User: An arginine on a loop stands out in the binding site of this target, a YhcH/YjgK/YiaL family protein from Enterobacterales.

Target sequence: LHTQPPDALRPEVHRQNVDVQFLVSGTELIGVAADSGDNVVHQELLAQRDILFYQDVADESWLTMQPGNFAVFFPQDVHRTACINQRPSEIRKVVVKIPLASFSA

Starting nanobody: QVQLVETGGGLVQPGGSLKLSCAASGSISDFLVVGWYRQAPGKQRELVATMSDFGSTYSEDSVKGRFTISRDNAKNTVYLQMNSLKPEDTAVYYCNALLDPGIGLEYWGQGTQVTVSS

Predicted starting complex, target first:
């Protein structure tokens, strides 16, 4: 997976899972914002893949991810992953989806 | 499953032009980013040019002004117009389509050889 310019990527959310991302190699920026409820939907795939892409999001904070770092995104955490940090980079990451239902059991 | 097939590679003299095509078996409008990468012998695969689903483009500095990415959604095809070719552009060129960066869901073509030699 190669990083892309931030303006080529879409912010995303998951409604049924917690998203845990661990960076194995490379570097990326991840844009993060609280889900305001006012974002314009670009593509809705909640039933198919538990993902909703927004066209854009305001007031992003940026995480600089290095190998060994991990981040956890709850359903309210809008995130734009795989963004270029300075120059395009090949990255390897492990992604774990944890169903919300597993927390209430 | 999406399949990507590159065509249009070949041997060309320095200063020449080639146009690469990448035909997709599914709709390319469903991908966040489509693009071209290249790998020269003994080197890592590098980004050449990409296009987002709303049409913005990005190109590596070494090809800016010489290479132009475009697409035709009706034909499910991505193009790379390569002008003013240099020997340094010699590589296998790969088409890539990115569906979901959050889980690394992307598709690669098999590649097409471009050789720039006098």
């Amino acid at each position: 997976l190669h990083t892309q310019p931030p303006d080529a990527l879409r912010p995303e959310v998951h409604r049924q899972n917690v998203d845990v991302q661990f960076l194995v190699s490379g570097t990326e920026l991840i844009g993060v914002a609280a889900d305001s409820g006012d974002n314009v939907v670009h593509q809705e795939l909640l039933a198919q893949r538990d993902i909703l892409f927004y066209q854009d999001v305001a007031d992003e904070s940026w995480l600089t991810m290095q190998p060994g770092n991990f981040a956890v995104f709850f359903p309210q955490d809008v995130h734009r992953t795989a963004c270029i940090n300075q120059r395009p980079s090949e990255i390897r990451k492990v992604v774990v989806k944890i169903p919300l239902a597993s927390f209430s059991a | 499953q999406v399949q990507l097939v590159e065509t249009g590679g070949g041997l060309v003299q320095p200063g020449g032009s080639l146009k690469l095509s990448c035909a997709a078996s599914g709709s390319i409008s469903d991908f966040l980013v489509v693009g071209w990468y290249r790998q020269a012998p003994g080197k890592q695969r590098e980004l050449v040019a990409t296009m987002s689903d709303f049409g913005s483009t990005y190109s590596e500095d070494s090809v800016k002004g010489r290479f132009t990415i475009s697409r035709d959604n009706a034909k499910n095809t991505v193009y790379l117009q390569m002008n003013s070719l240099k020997p340094e552009d010699t590589a296998v060129y790969y088409c890539n389509a990115l569906l979901d960066p959050g889980i690394g869901l992307e598709y690669w073509g098999q590649g097409t050889q471009v050789t720039v030699s006098s």

How does the nanobody meet it?

Model: Numbering along each chain sequentially, the binder's Asp53 forms a salt bridge with that arginine, Arg10. CDR2 and the framework cover the target's N-terminal stretch, while CDR3 reaches toward its strands. Every structure and outcome here comes from computer modelling, not experiment.

User: Take the binder changes F54M and G102E. Phe54 rests on the target's Arg10, and Gly102 in CDR3 only skims Glu12, Gln21 and their neighbours.

Model: The pair is predicted to improve binding, and this variant becomes the parent. Met54 stays on Arg10. Glu102 makes a salt bridge with the target's Lys97 and hydrogen bonds to His14 and Gln21, which probably outweigh the nearby negative charges of Glu12 and Asp19, though Met54 may contribute.

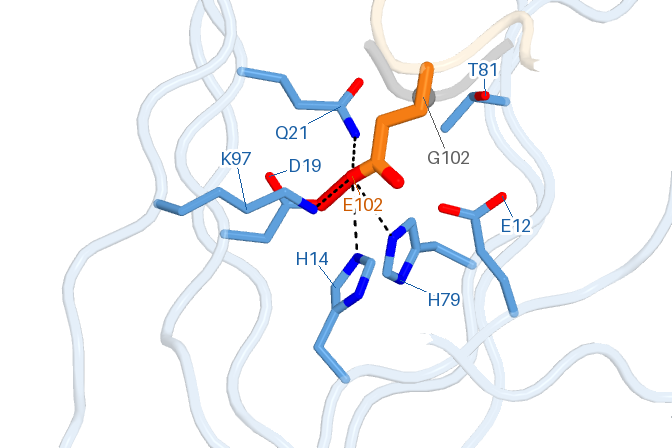
G102E, with the old residue gray, the new orange, and the target's Glu12, His14, Gln21 and Lys97 blue. The close-ups each come from a single predicted structure, whose polar contacts are dashed; some don't hold up in repeat predictions, and the text doesn't count them.

User: What about V33S with E102Y? Val33 lies against the target's Gln4, and Glu102 holds Lys97.

Model: Strongly disfavored by the calculation, which finds no reliable way to seat the binder. Tyrosine cannot keep the salt bridge and serine offers less nonpolar surface, so either could be responsible.

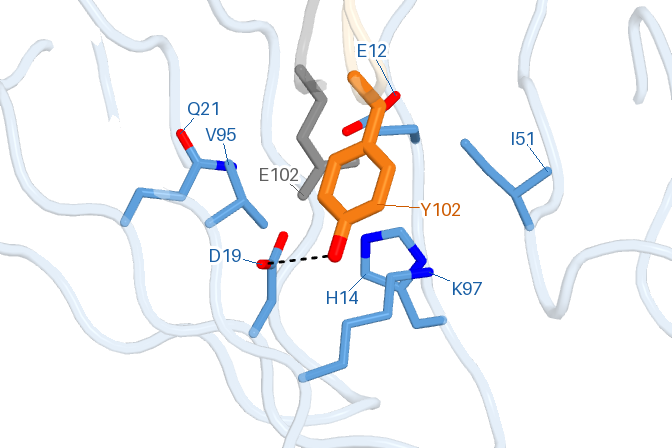
E102Y beside the target's His14, Gln21 and Lys97.

User: And T57I, Y58L and E102D? Thr57 has no lasting contact, Tyr58 covers the target's Pro5, Ile84 and Pro88, and Glu102 pairs with Lys97.

Model: Predicted affinity is about unchanged, so the parent stays. Ile57 remains off the target, and Leu58 keeps only Pro5. The shorter Asp102 retains Lys97 and adds a hydrogen bond to the target's His79, so gains and losses may cancel.

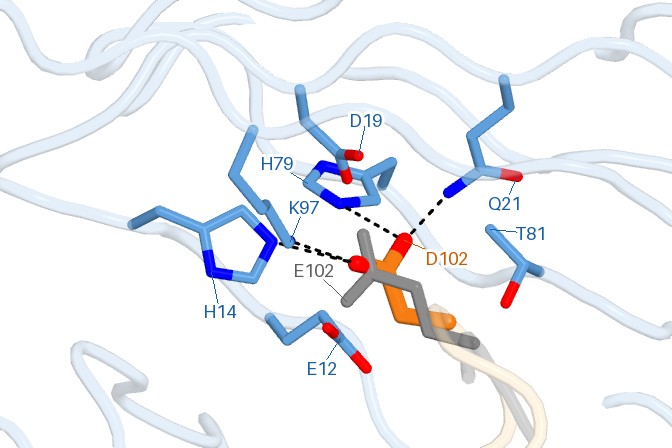
E102D among the target's His14, Gln21, His79 and Lys97.

User: Suppose Y58L and E102D come with S56I instead. Ser56 just brushes the target's Asp7.

Model: This variant is predicted to bind more tightly and is the new parent. Ile56 lies across Asp7 and Ala8 in a target helix, Leu58 touches Pro5 and Pro88, and Asp102 again reaches His79. Comparison with the previous variant points to Ile56, probably because it buries surface that serine leaves open.

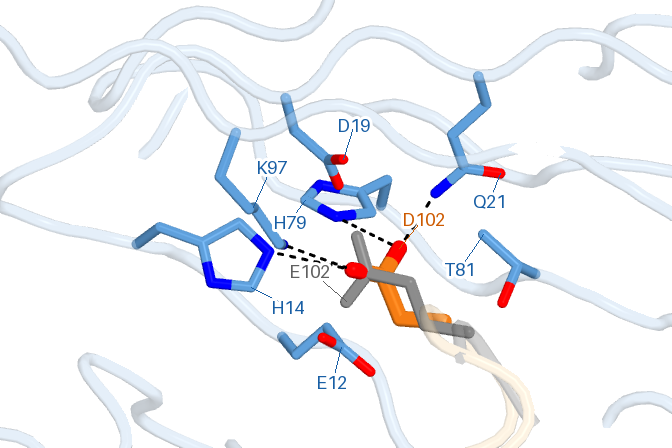
E102D with the target's Glu12, Asp19, His79 and Lys97.

User: How about S52K and E106P? Ser52 sits against the target's Ala8, and Glu106 grazes Leu1.

Model: A large predicted loss, with no credible arrangement of the complex. Lysine may not fit in serine's space, and proline may distort the base of CDR3.

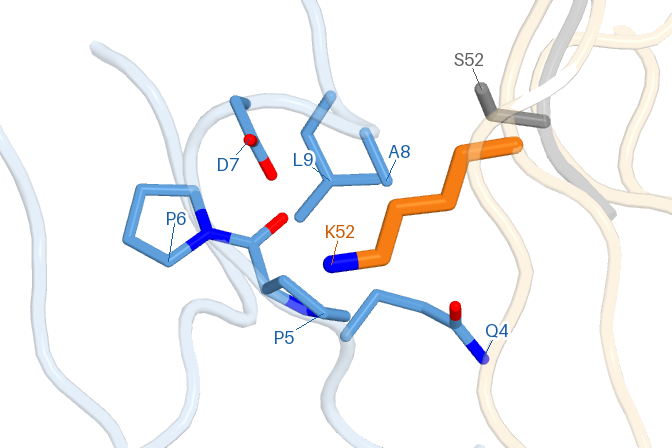
S52K laid onto the parent's pose, near the target's Asp7, Ala8 and Leu9.

User: Consider T57I, I103T, L105F and E106Q. Thr57 is off the interface, Ile103 skims the target's Val95 and Lys97, Leu105 leans on Arg49, and Glu106 grazes Leu1.

Model: The calculation favors this set, and all four carry forward. Thr103 settles against Val95, and Phe105 meets Arg49, where a flat ring could suit arginine's flat, charged end. Ile57 and Gln106 add no contacts. The binder's Asp100 trades its Arg49 salt bridge for contact with Ile51, and its Asp30 gains a backbone hydrogen bond to Gln43. No single change can claim the credit.

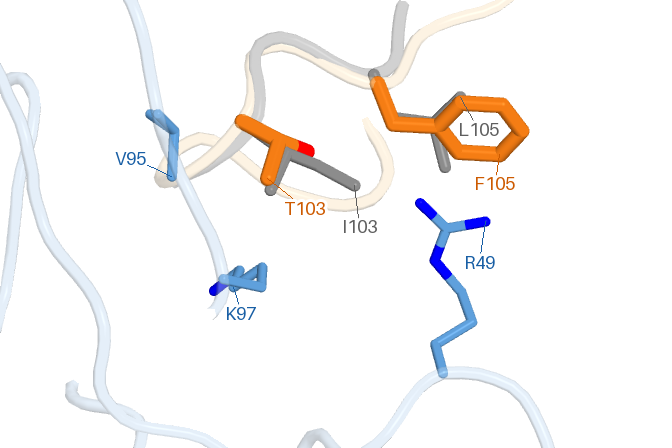
I103T and L105F with the target's Arg49, Val95 and Lys97.

User: What do L99I and D102T do? Leu99 touches the target's Leu45, while Asp102 bonds to His14, Gln21, His79 and Lys97.

Model: They are predicted to impair binding. Ile99 leaves Leu45. Thr102 hydrogen bonds to the target's Glu12 and Thr81 but gives up Lys97 and both histidines, suggesting that this pocket prefers a carboxylate despite its own acids.

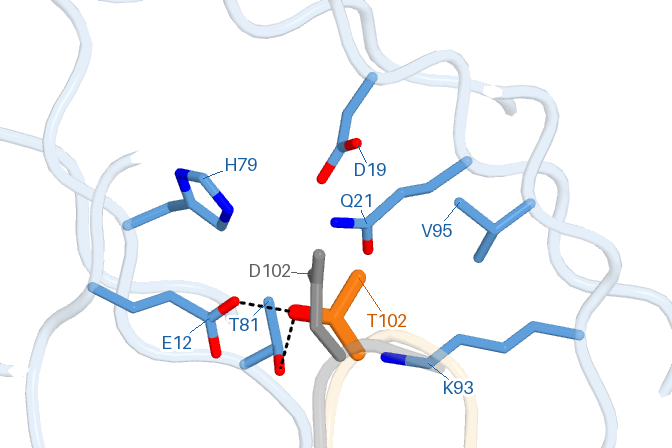
D102T near the target's Glu12, Gln21 and Thr81.

User: And V33H with F105Q? Val33 contacts the target's Gln4, and Phe105 its Arg49.

Model: Predicted affinity is much lower. His33 keeps Gln4 and adds Leu9 and a hydrogen bond to Ala8's backbone, but Gln105 comes away from the target. Losing the ring on Arg49 is a plausible cause, though histidine may also fit poorly.

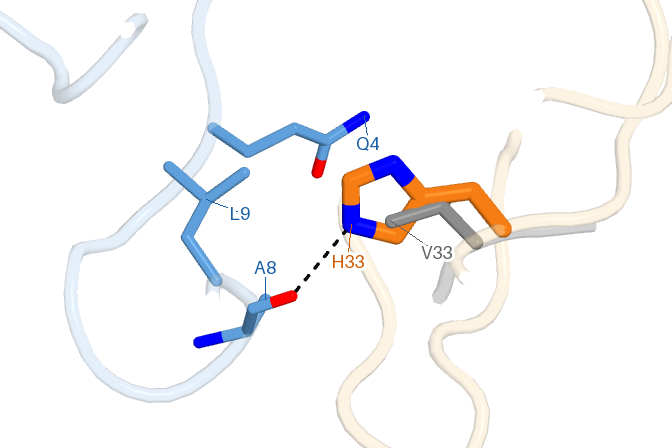
V33H against the target's Gln4, Ala8 and Leu9.

User: What if Val33, on the target's Gln4, and Gln106, lightly touching Leu1, change through V33R and Q106W?

Model: The calculation heavily disfavors them and cannot place the binder with confidence. Both side chains are much larger and might crowd the target's N-terminal stretch.

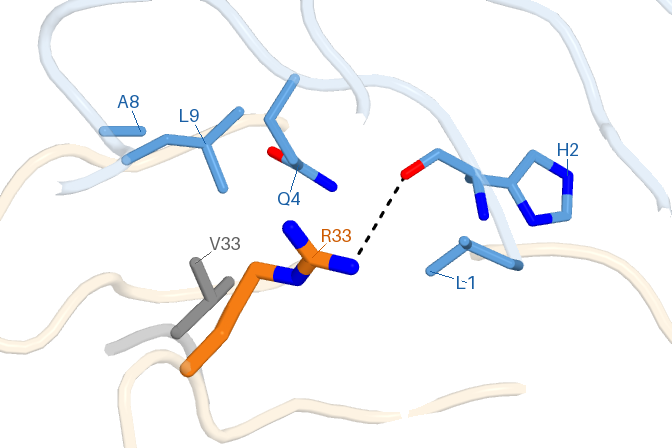
V33R near the target's His2, Gln4 and Leu9.

User: Take D53W, M54L and L99Q. Asp53 bonds to the target's Arg10 and His42, Met54 touches Ala8 and Arg10, and Leu99 meets Leu45.

Model: That variant is predicted to bind far more weakly, and no dependable complex emerges. Replacing Arg10's charged partner with bulky tryptophan is an obvious suspect, but the other changes could matter too.

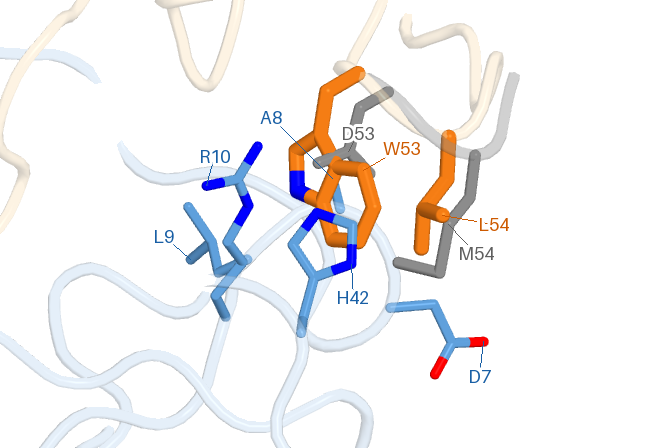
D53W and M54L around the target's Ala8, Arg10 and His42.

User: L58Y and F105L restore two starting residues. Leu58 currently touches the target's Pro5 and Pro88, and Phe105 its Arg49. What happens?

Model: The predicted loss is large. Tyr58 regains Ile84, yet Leu105 hardly reaches Arg49, and the binder's Pro101 and Thr103 lose Phe53 and Val95. Phe105 may help hold the whole of CDR3 in place.

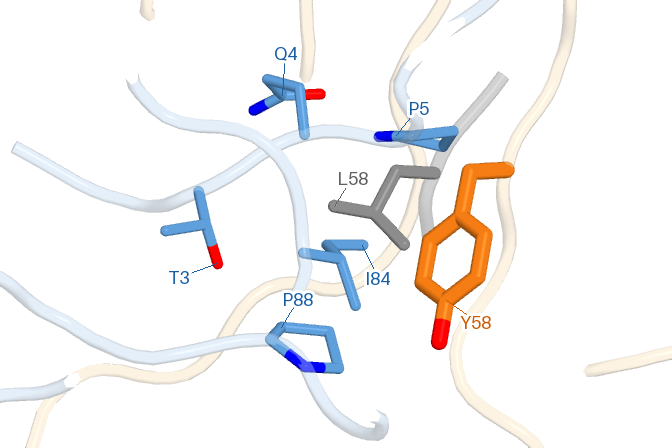
L58Y by the target's Pro5, Ile84 and Pro88.

User: How do I56K and L58K fare? Ile56 spans the target's Pro5, Asp7 and Ala8, and Leu58 its Pro5 and Pro88.

Model: Predicted affinity is lower. Lys56 keeps only Asp7, without forming a salt bridge, and Lys58 only Pro5. This proline-rich patch seems to suit nonpolar side chains better than charged ones.

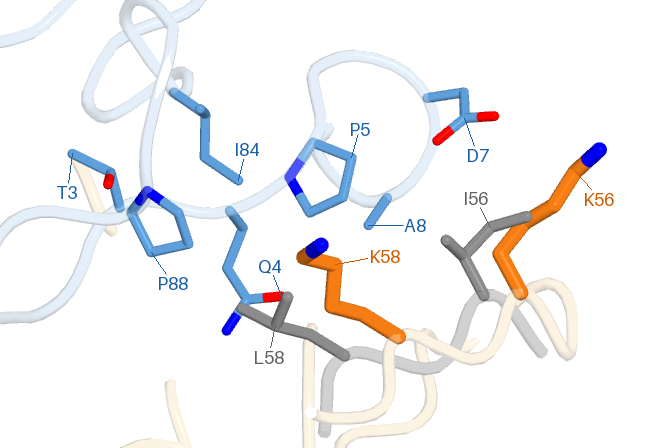
I56K and L58K near the target's Pro5, Asp7 and Pro88.

User: Now L32S, I56Y, P101R and F105Q. Leu32 touches the target's Arg10 and Phe53, Ile56 its Pro5, Asp7 and Ala8, Pro101 its Leu9, Phe53 and Lys93, and Phe105 its Arg49.

Model: Together they are predicted to impair binding severely. Arg101 gains a salt bridge to the target's Glu12 and hydrogen bonds to Thr81, but leaves Phe53. Ser32 and Gln105 lose contact, and Tyr56 drops Pro5. The new polar bonds apparently cannot replace that packing.

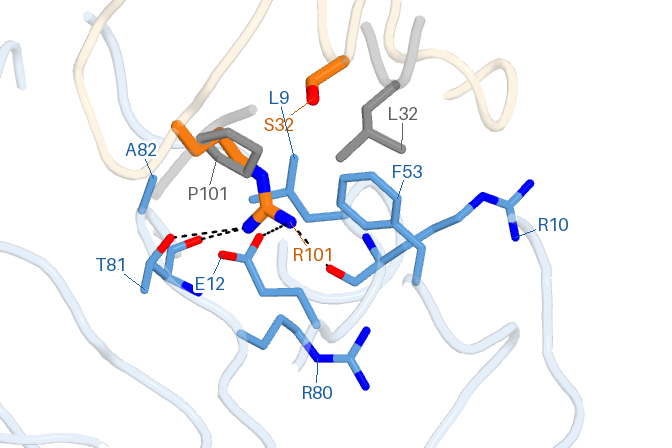
P101R and L32S with the target's Arg10, Glu12, Phe53 and Thr81.

User: What about T50Q, D100Y, D102Y and G104M? Thr50 hydrogen bonds to the target's Gln4, Asp100 touches Ile51 near Glu12, Asp102 pairs with Lys97, and Gly104 skims Leu1.

Model: A steep predicted loss, leaving the binding geometry undetermined. Every change adds bulk and the Lys97 salt bridge becomes impossible, so there are several possible causes.

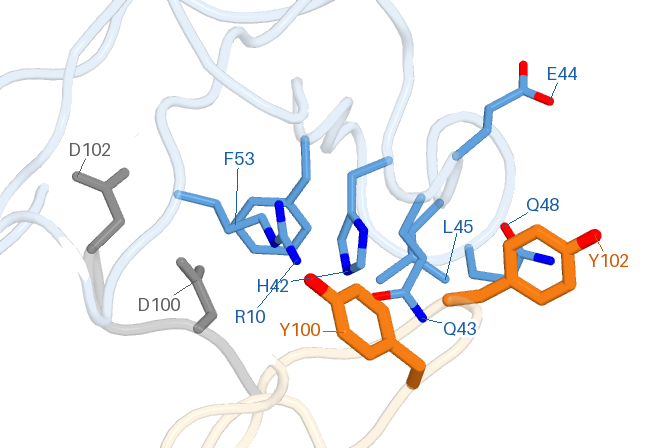
D100Y and D102Y laid onto the parent's pose, with the target's Arg10, His42, Leu45 and Phe53.

User: And D30N, L32R and L58T? Asp30 has a backbone hydrogen bond with the target's Gln43, Leu32 lies on Arg10 and Phe53, and Leu58 on Pro5 and Pro88.

Model: The variant is predicted to bind more weakly. Asn30 and Arg32 both bond to Gln43, but Arg32 puts a positive charge beside Arg10. Thr58 trades the prolines for a hydrogen bond to Gln4. Repulsion and lost packing probably both count.

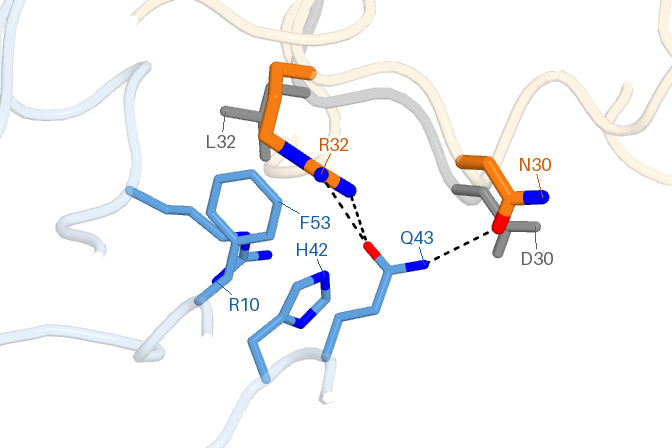
L32R and D30N by the target's Arg10, Gln43 and Phe53.

User: Consider V33Y, I56Y and L98R. Val33 meets the target's Gln4, Ile56 its Pro5, Asp7 and Ala8, and Leu98 its Leu1.

Model: These are sharply disfavored by the calculation, and no trustworthy binding mode appears. Three larger side chains may overfill the space along the target's N-terminal stretch.

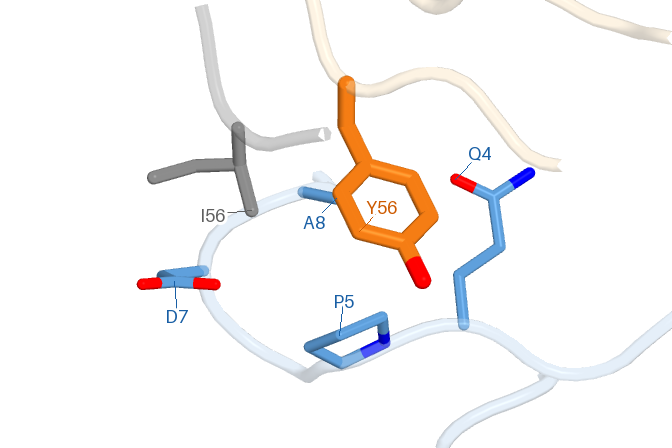
I56Y near the target's Pro5, Asp7 and Ala8.

User: What of D53V, I56L, L58V and F105H? Asp53 holds the target's Arg10 and His42, Ile56 and Leu58 share Pro5, and Phe105 rests on Arg49.

Model: Predicted affinity falls a long way. Val53 loses the salt bridge, Leu56 loses Pro5, Val58 loses Pro88, and His105 leaves Arg49. The losses probably add up, and it seems that not just any ring will serve at 105.

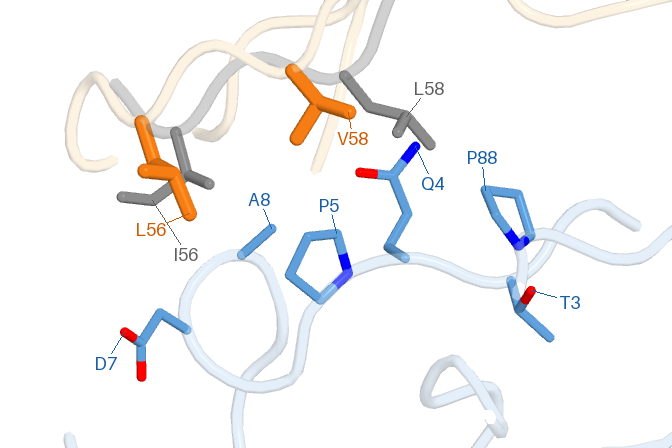
I56L and L58V with the target's Pro5, Asp7, Ala8 and Pro88.

User: Suppose M54Y joins L58Y and F105L. Met54 touches the target's Ala8 and Arg10, Leu58 the two prolines, and Phe105 Arg49.

Model: The calculation strongly disfavors it. Tyr54 keeps Arg10 and bonds to Asp7's backbone, Tyr58 adds Ile84, and Leu105 does reach Arg49, though the binder's Pro101 loses Phe53. These contacts hardly explain so large a drop. The other two changes were already a large predicted loss, so Tyr54's own effect is unclear.

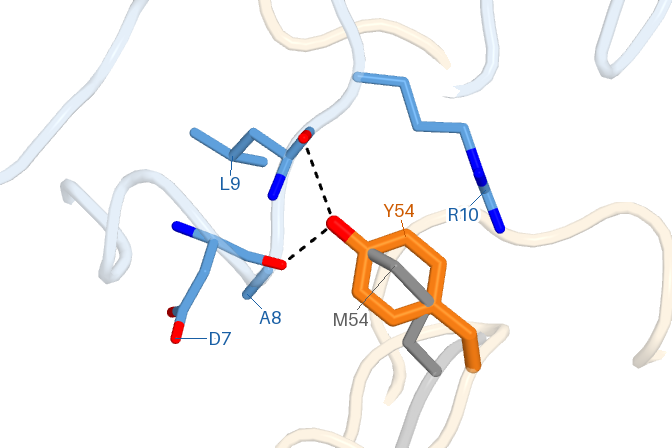
M54Y beside the target's Asp7, Ala8 and Arg10.

User: And G104Y with F105E? Gly104 grazes the target's Leu1, and Phe105 lies against Arg49.

Model: They are predicted to impair binding greatly. Tyr104 touches the target's Leu1, Arg92 and Lys93, and Glu105 forms a salt bridge with Arg49. However, the binder's Pro101 leaves Leu9 and Phe53, so the new contacts may come at the cost of shifting CDR3.

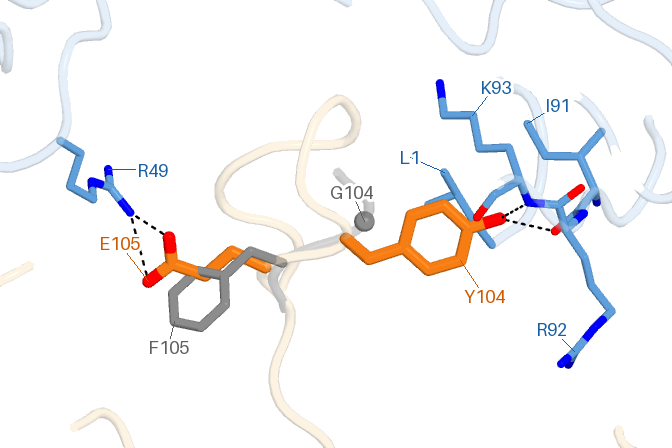
G104Y and F105E with the target's Leu1, Arg49 and Lys93.

User: Which design comes out best?

Model: The parent carrying F54M, S56I, T57I, Y58L, G102D, I103T, L105F and E106Q. Its interface is modelled with confidence, and its predicted affinity is far higher than at the start.

Final sequence: QVQLVETGGGLVQPGGSLKLSCAASGSISDFLVVGWYRQAPGKQRELVATMSDMGIILSEDSVKGRFTISRDNAKNTVYLQMNSLKPEDTAVYYCNALLDPDTGFQYWGQGTQVTVSS

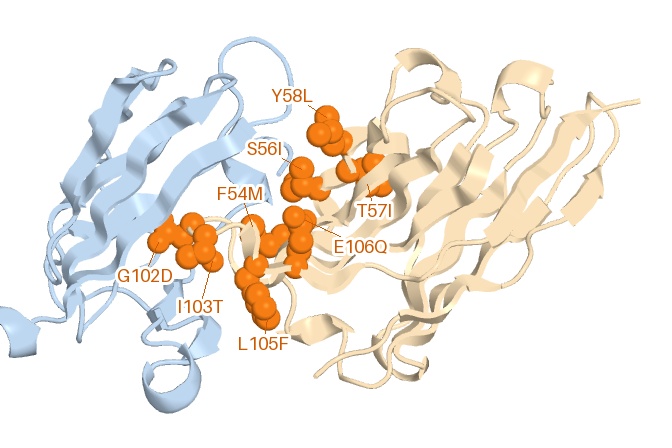
The whole final complex, target pale blue and binder pale orange, with side chains that differ from the start as orange spheres.

User: So what does this target want from a binder?

Model: The predictions favor acids at two binder positions: 102, where aspartate or glutamate meets the target's Lys97, His14 and Gln21, and 53, facing Arg10 and His42. They favor nonpolar packing around these, with Ile56 and Leu58 over the target's Pro5, Ala8 and Pro88, Leu32 and Pro101 against its Phe53, and phenylalanine at 105 on Arg49. Compact Val33 and Ser52 suit the N-terminal stretch.

Because the changes came in groups, each preference is an inference. The predictions argue against neutralizing either acid, placing positive charge beside Arg10 or over the prolines, adding bulk at 33 or 52, and trading nonpolar packing for extra hydrogen bonds or salt bridges.